# Mutations in an antibody Fv modelled against an ArsR family regulator

The target was an ArsR family transcriptional regulator from Micrococcaceae.

Target sequence: MPKKVRPVDPEWSQDLDAALVAYGTAVRMQILRHLRIKGPSMRYQIAESTGISQSVLVQSLGKLESVGVIEANLPASERSTRALTYSLNRPRAEHLLRLVQKYVHGRGEMPPVPQGQAEIPK

Starting Fv, numbered sequentially along each chain: VH: EVQLVQSGPEVKKPGASIKVSCRASGYTDLYFDLTWVRQAPGQGLEWMGWIYLKPGVTNSAQKFQGRVTMTTDTSTSTAYMEVRSLRSDDTAVYYCARDDYGESPDDWKSYWGQGTLVTVSS VL: DIVMTQSPLSLPVTLGQPASISCRSSRGLELDDDVDILNWFQQRPGQSPRRLIHNANKRDSGVPDRFSGSGSRTDFTLKISRVEAEDVGVYYCMQDIQQPYTFGQGTKVEIK

Computed backbone of the complex, before any changes:
Amino acid sequence: MPKKVRPVDPEWSQDLDAALVAYGTAVRMQILRHLRIKGPSMRYQIAESTGISQSVLVQSLGKLESVGVIEANLPASERSTRALTYSLNRPRAEHLLRLVQKYVHGRGEMPPVPQGQAEIPK
Amino acid sequence: EVQLVQSGPEVKKPGASIKVSCRASGYTDLYFDLTWVRQAPGQGLEWMGWIYLKPGVTNSAQKFQGRVTMTTDTSTSTAYMEVRSLRSDDTAVYYCARDDYGESPDDWKSYWGQGTLVTVSS
Amino acid sequence: DIVMTQSPLSLPVTLGQPASISCRSSRGLELDDDVDILNWFQQRPGQSPRRLIHNANKRDSGVPDRFSGSGSRTDFTLKISRVEAEDVGVYYCMQDIQQPYTFGQGTKVEIK
Repeated sequence: MPKKVRPVDPEWSQDLDAALVAYGTAVRMQILRHLRIKGPSMRYQIAESTGISQSVLVQSLGKLESVGVIEANLPASERSTRALTYSLNRPRAEHLLRLVQKYVHGRGEMPPVPQGQAEIPK
Repeated sequence: EVQLVQSGPEVKKPGASIKVSCRASGYTDLYFDLTWVRQAPGQGLEWMGWIYLKPGVTNSAQKFQGRVTMTTDTSTSTAYMEVRSLRSDDTAVYYCARDDYGESPDDWKSYWGQGTLVTVSS
Repeated sequence: DIVMTQSPLSLPVTLGQPASISCRSSRGLELDDDVDILNWFQQRPGQSPRRLIHNANKRDSGVPDRFSGSGSRTDFTLKISRVEAEDVGVYYCMQDIQQPYTFGQGTKVEIK
């Protein structure tokens, strides 16, 4: 992974990290959009709709599931044995989007004085 | 144990058709994709397309659209690929393959059929 | 289409010595700044291909740790730290980020 210095900011929650996972790439956004519009889907339905390759889908769906914005209908131990579908966790996905909006807009809160970090502000 | 077993070698004349079979065994269900790849003698690999065994949804490379039909028979767990209007440059070993995506990237594995030699000679 | 270019195309090696194979793509293979969608395959003489590496640097299950992948964006390398007799064969890089999925020309590894 590229190394970046990230500011220490008490307004930066773990859920903002999850939001970057969910919405930080075009591919993951396309998957979420497909599930929002088409509903619960198997991997091939997502591939057919989006043009995303099977290997990229497997990886991207895993990342989206790890942050809770999508849910699988089967536990991990059963996935190679039955029809696996994914669905959008709409409350979670909307929550993460709203957190991004609130953070970027600075909703009336002052950032605290940075502590102990060595970075150059932009 | 996962196995992909393909039909035997065939010799065809230009203009004929060939239907290569790939039987999947060792799986509890058929909700996965198979990839078709060919290799001309002494040459590299060429991706042809994929098919989900159930329900038989396909995607083929544009180069082969119009000449290639991929089908399935779920009762025998078998995928088929038919190439029509054969030309001498269709002489190749035809492979079916499947990727198995485990719970982590360290668990990924590929399975390949033994290959089917199709010789087109005039 | 994404063109995959390997070098060298023929690689004679001595048993126990390292080997290195380069692959360049005509377009970036990064899914995001996080991962590159690049595979390496091995095809031993008379056998079907076998994937060794996915995502540029992740070994498939059961692949010996003498095989490693590196690189990003358009430039990738497969390394064998110490070549063994069973490593003879042709090695292919392959992208599956965008259809049509494409392979490099192959690099034939032979023991001197």

All structures and changes in binding described here were computed, and none was measured.

## 1. VH Y52L + VH Y101L

The first candidate replaced two tyrosines of the starting design. VH Y52, in CDR-H2, lay against target Y44, and VH Y101, in CDR-H3, against target S55 and V58.

It ranked far worse, and the starting design remained the running best. The model could not place the complex reliably, so no contacts could be assigned to either leucine. One or both rings may have supplied a broad packing surface that leucine could not match.

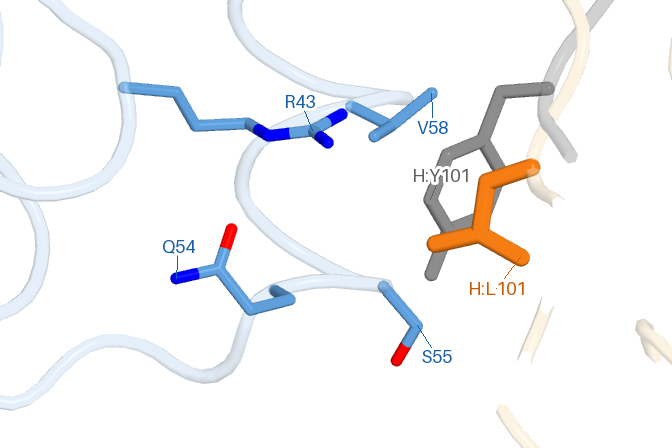
VH Y101L is shown near target R43, Q54, S55 and V58, with the old side chain in gray, the new one in orange and target residues in blue. Each close-up shows one of several predicted models, with close polar atoms joined by dashes; the text counts only contacts that most of the models share.

## 2. VH D33Q

In CDR-H1, VH D33 formed a salt bridge with target R43. Changing it to glutamine was predicted to be beneficial, and this candidate became the running best.

VH Q33 gave up the salt bridge but packed and hydrogen-bonded against target Q54. VH Y101 also reached target Q54, and VL D32 left target T25 and paired with target K63, while VH D29 lost a hydrogen bond to the backbone of target T81. The longer, neutral side chain may have let the Fv settle more closely around target Q54.

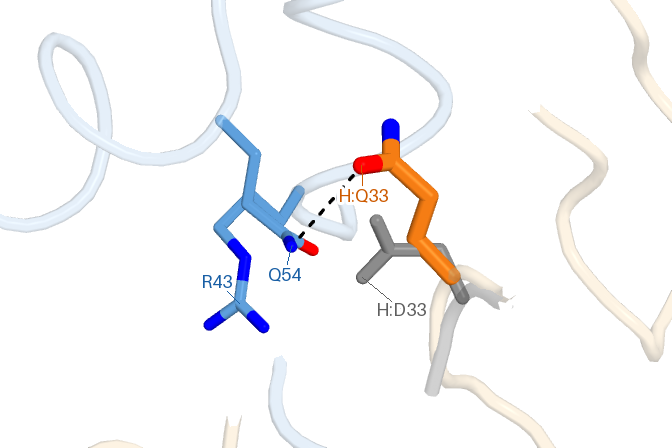
VH D33Q is shown with target R43 and Q54.

## 3. VL D33E

VL D33, in CDR-L1, rested against target K4 and formed a salt bridge with it in the running best. With glutamate there, predicted binding was essentially unchanged, and the mutation was not kept.

VL E33 still touched the lysine but made no salt bridge. An ion pair so near the target's N-terminus, probably exposed and mobile, may have contributed little.

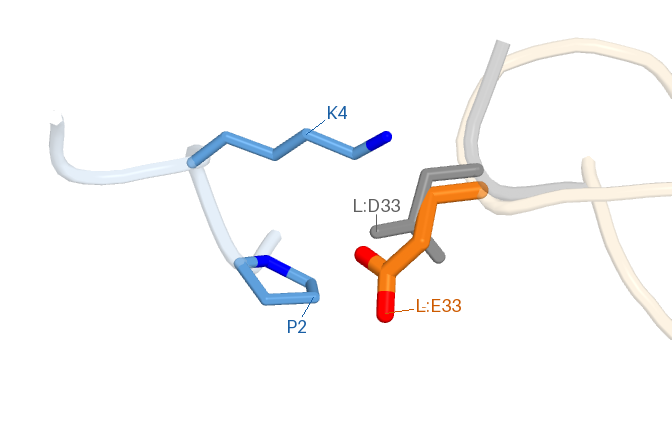
VL D33E is shown with target P2 and K4.

## 4. VL N55I

This mutation put isoleucine in place of VL N55, a CDR-L2 residue hydrogen-bonded to target Q59. The prediction was neutral, so the running best stood.

Isoleucine has no side-chain donor or acceptor and only grazed target Q59. The hydrogen bond therefore appeared dispensable, perhaps because water could satisfy the glutamine equally well.

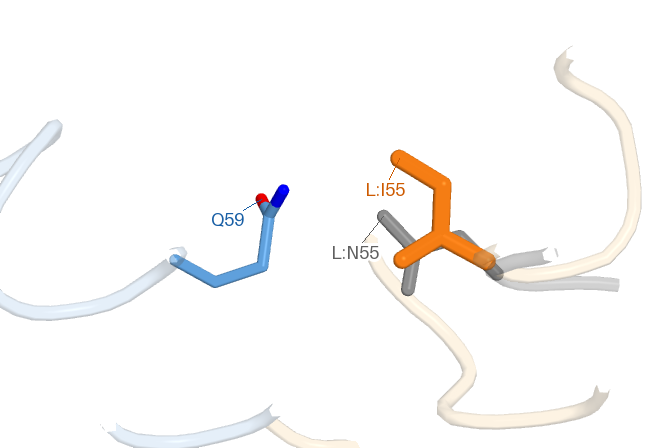
VL N55I is shown with target Q59.

## 5. VH Y52F + VL V35T

VH Y52 leaned on target Y44, while VL V35, in CDR-L1, made only faint contact with target Q59 and K63. The double mutant came out ahead in the prediction, and both mutations were carried forward.

VH F52 packed against target A47 and Q54 as well as Y44, whereas VL T35 stayed as marginal as the valine. VH W108 gained contact with target S55, and VH Q33 lost its hydrogen bond to target Q54. Removing the hydroxyl plausibly let the ring sit more snugly, although neither mutation was tested alone.

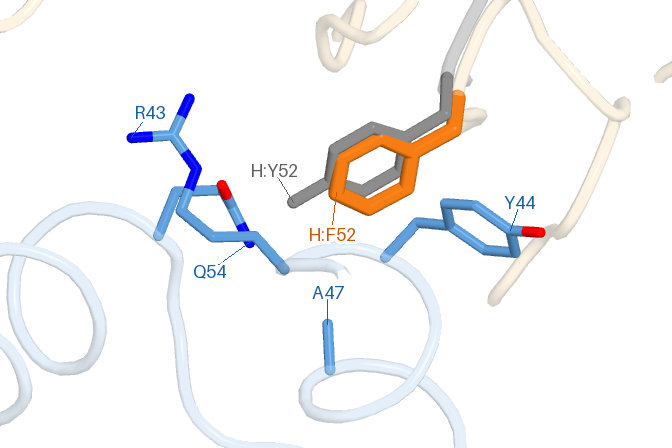
VH Y52F is shown with target R43, Y44, A47 and Q54.

## 6. VL D33E + VL N57Y

Here VL D33 lay against target K4, and VL N57, in CDR-L2, had no consistent contact with the target. By the model, this candidate was more likely to bind, and it became the running best.

VL E33 only brushed target K3 and K4, VL Y57 made no lasting contact, and VH E103 lost touch with target A76. These contacts did not explain the gain. VL D33E had been neutral alone in an earlier background, which hinted at a role for VL N57Y or the combination without establishing one.

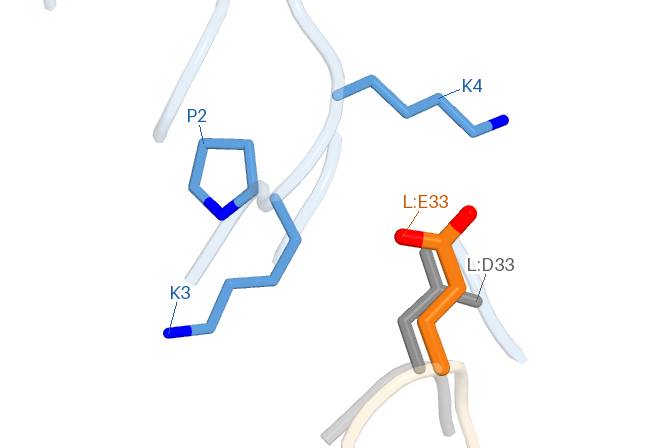
VL D33E is shown with target P2, K3 and K4.

## 7. VH Y31L + VH Y101P

VH Y31, in CDR-H1, covered target M42 and A83. VH Y101 packed along target Q54, S55 and V58 and hydrogen-bonded to the backbone of target S55. Predicted binding was greatly reduced, and both mutations were dropped.

VH L31 kept both neighbors, but VH P101 lost target Q54 and the hydrogen bond. VH W50 parted from target A47 and VH W108 from target S55, although VL D34 gained a salt bridge with target K63. Proline, which is short and restricts the backbone, was the likelier cause, but the pair was not separated.

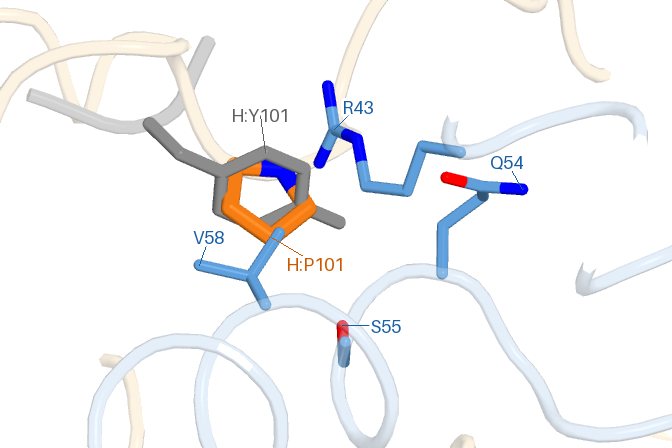
VH Y101P is shown with target R43, Q54, S55 and V58.

## 8. VH V57R

VH V57, in CDR-H2, sat against target Y44 and E48. The arginine variant ranked worse than the running best and was set aside.

VH R57 retained both contacts and even formed a salt bridge with target E48. The cost of desolvating and ordering a long, charged side chain may have outweighed that pairing at a site suited to compact valine.

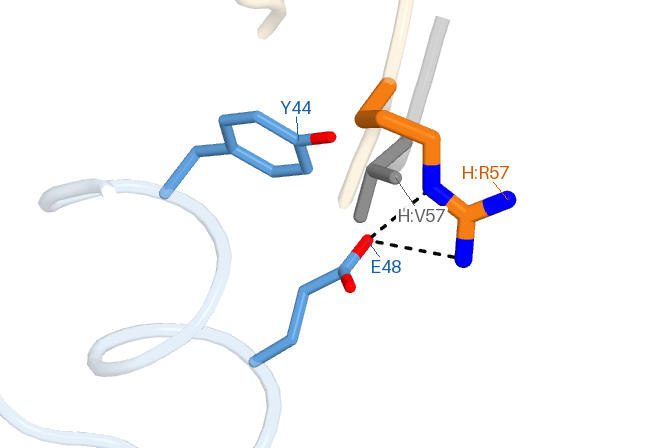
VH V57R is shown with target Y44 and E48.

## 9. VH P55L + VL N55T

VH P55, in CDR-H2, rested on target Y44, and VL N55 hydrogen-bonded to target Q59. Together the mutations were predicted to be strongly deleterious, and neither was retained.

VL T55 preserved the hydrogen bond, but VH L55 barely reached target Y44 and Q45. VH Q33, W50 and V57 lost their packing on target Q54, A47 and Y44, respectively. New contacts from VH E103, VH W108 and VL D34 did not compensate. Since VL position 55 had tolerated isoleucine, the more probable cause was the loss of a proline that shaped CDR-H2.

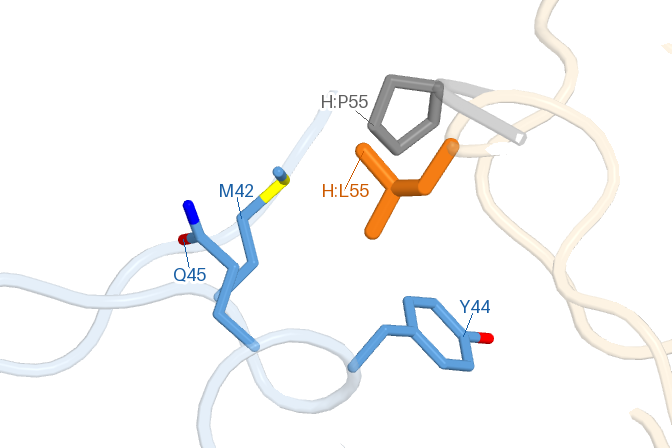
VH P55L is shown with target M42, Y44 and Q45.

## 10. VH Y31W + VL D34Q

VH Y31 contacted target M42 and A83, whereas VL D34, in CDR-L1, scarcely touched target M1. This candidate ranked about level with the running best and did not replace it.

The larger VH W31 added contact with target Y44, and VL Q34 lightly touched target K63. VH position 31 seemed to have room for a bigger ring without profiting from it.

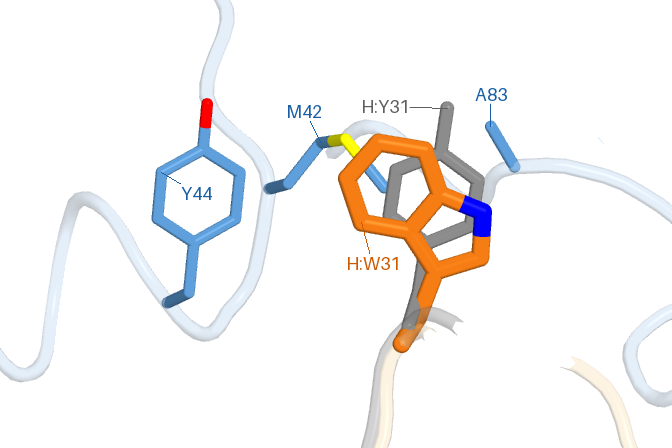
VH Y31W is shown with target M42, Y44 and A83.

## 11. VH F52L + VL E33V

VH F52 spanned target Y44, A47 and Q54, and VL E33 skimmed target K3 and K4. The candidate came out far behind in the prediction and was discarded.

VH L52 held only target Y44, VH W50 lost target A47, and VL V33 had no persistent contact. Both candidates with leucine at VH position 52 had fared badly, suggesting a need for an aromatic ring, though each carried a second mutation.

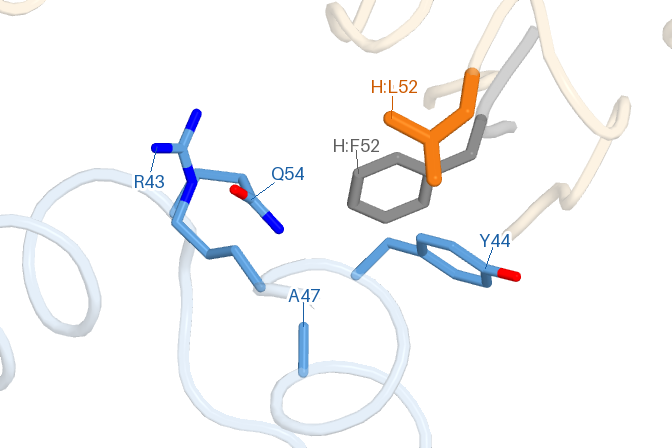
VH F52L is shown with target R43, Y44, A47 and Q54.

## 12. VH D29P + VH Q33T

In CDR-H1, VH D29 lay loosely beside the target loop of S80, T81 and R82, and VH Q33 packed against target Q54. The model rated this candidate less likely to bind, so the running best was kept.

VH P29 settled on target S80 and T81, and VH T33 still met target Q54. VH Y31, VH F52 and VL Y57 gained contacts with target R82, M42 and M1, respectively. However, VH F52 and Y101 both lost target Q54, and VH V57 lost target E48. Either mutation may have shifted the Fv toward the target's loops at the expense of helix packing.

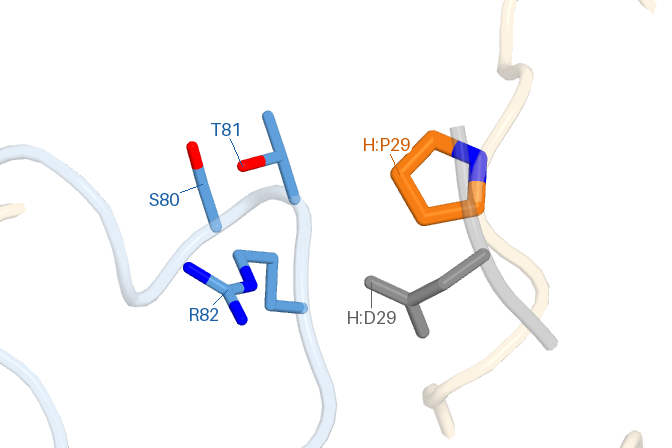
VH D29P is shown with target S80, T81 and R82.

## 13. VL D96Y

VL D96, in CDR-L3, hydrogen-bonded to target S53 through its backbone and also to target S55. Tyrosine at this position sharply reduced predicted binding and was not adopted.

VL Y96 kept the backbone bond and packed against target S55 and V56, but the hydrogen bond to target S55 disappeared. A small carboxylate probably suited this serine near the start of a helix, and a bulky ring could not substitute for it.

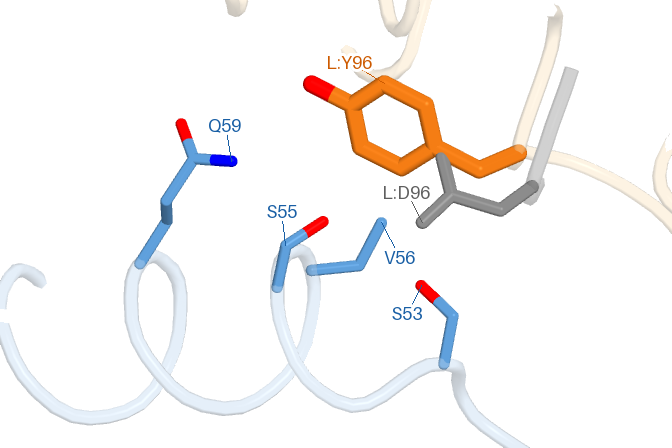
VL D96Y is shown with target S53, S55, V56 and Q59.

## 14. VH D29Y + VH Y31F

VH D29 had only glancing contact with target S80, T81 and R82, and VH Y31 lay on target M42 and A83. The pair was predicted to be neutral and was not carried forward.

VH Y29 packed against target T81, R82 and A83, VH F31 traded target A83 for Y44, and VL E33 gained a salt bridge with target K4. Extra contact with these target loops appeared to add little.

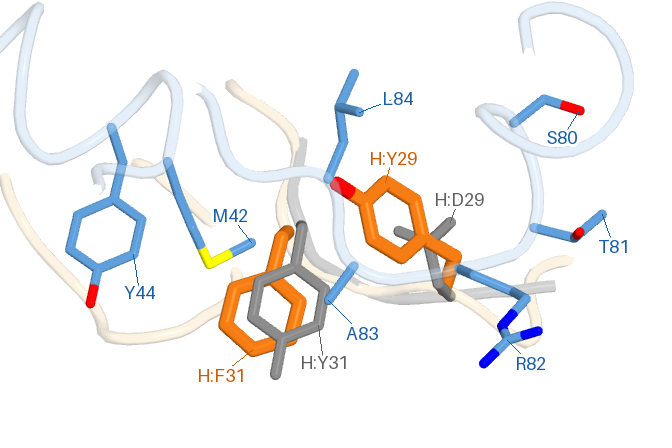
VH D29Y + VH Y31F is shown with target M42, Y44, S80, T81, R82, A83 and L84.

## The overall best design and what the predictions favored

Candidate 6 was the overall best, carrying VH D33Q + VH Y52F + VL D33E + VL V35T + VL N57Y. It ranked far better than the starting design, and its interface was modelled with moderate confidence.

Final sequence: VH: EVQLVQSGPEVKKPGASIKVSCRASGYTDLYFQLTWVRQAPGQGLEWMGWIFLKPGVTNSAQKFQGRVTMTTDTSTSTAYMEVRSLRSDDTAVYYCARDDYGESPDDWKSYWGQGTLVTVSS VL: DIVMTQSPLSLPVTLGQPASISCRSSRGLELDEDTDILNWFQQRPGQSPRRLIHNAYKRDSGVPDRFSGSGSRTDFTLKISRVEAEDVGVYYCMQDIQQPYTFGQGTKVEIK

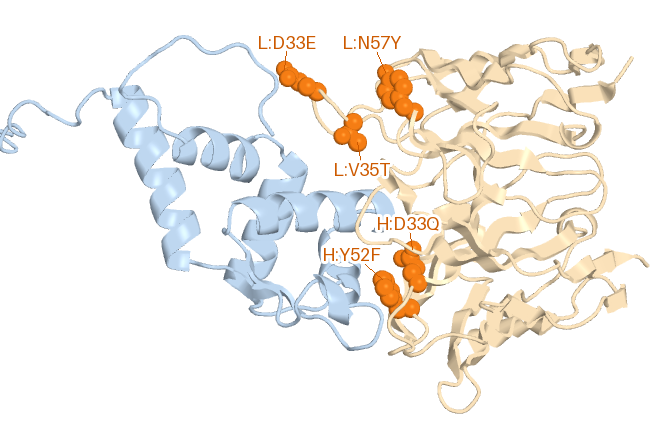
The whole final complex is shown with the target in pale blue, the Fv in pale orange and side chains that differ from the start as orange spheres.

The predictions favored close packing on two helical patches of the target, one around Y44 and A47 and the other from Q54 to Q59. The first was best served by phenylalanine at VH 52, proline at VH 55 and compact valine at VH 57. The second favored neutral glutamine over aspartate at VH 33, tyrosine at VH 101 and aspartate at VL 96. Support for VH 52, 55 and 101 came only from paired mutations. VH W50 and W108 and VL L31, D32, I37 and Y101 also lined the interface but were never varied.

VH 31 appeared to accept other aromatic residues, and VL 55 did not need its hydrogen bond. The predictions argued against giving up the rings at VH 52 and 101 or the proline at VH 55, and against arginine at VH 57 or tyrosine at VL 96. Added salt bridges and loop contacts were no reliable guide to better predicted binding.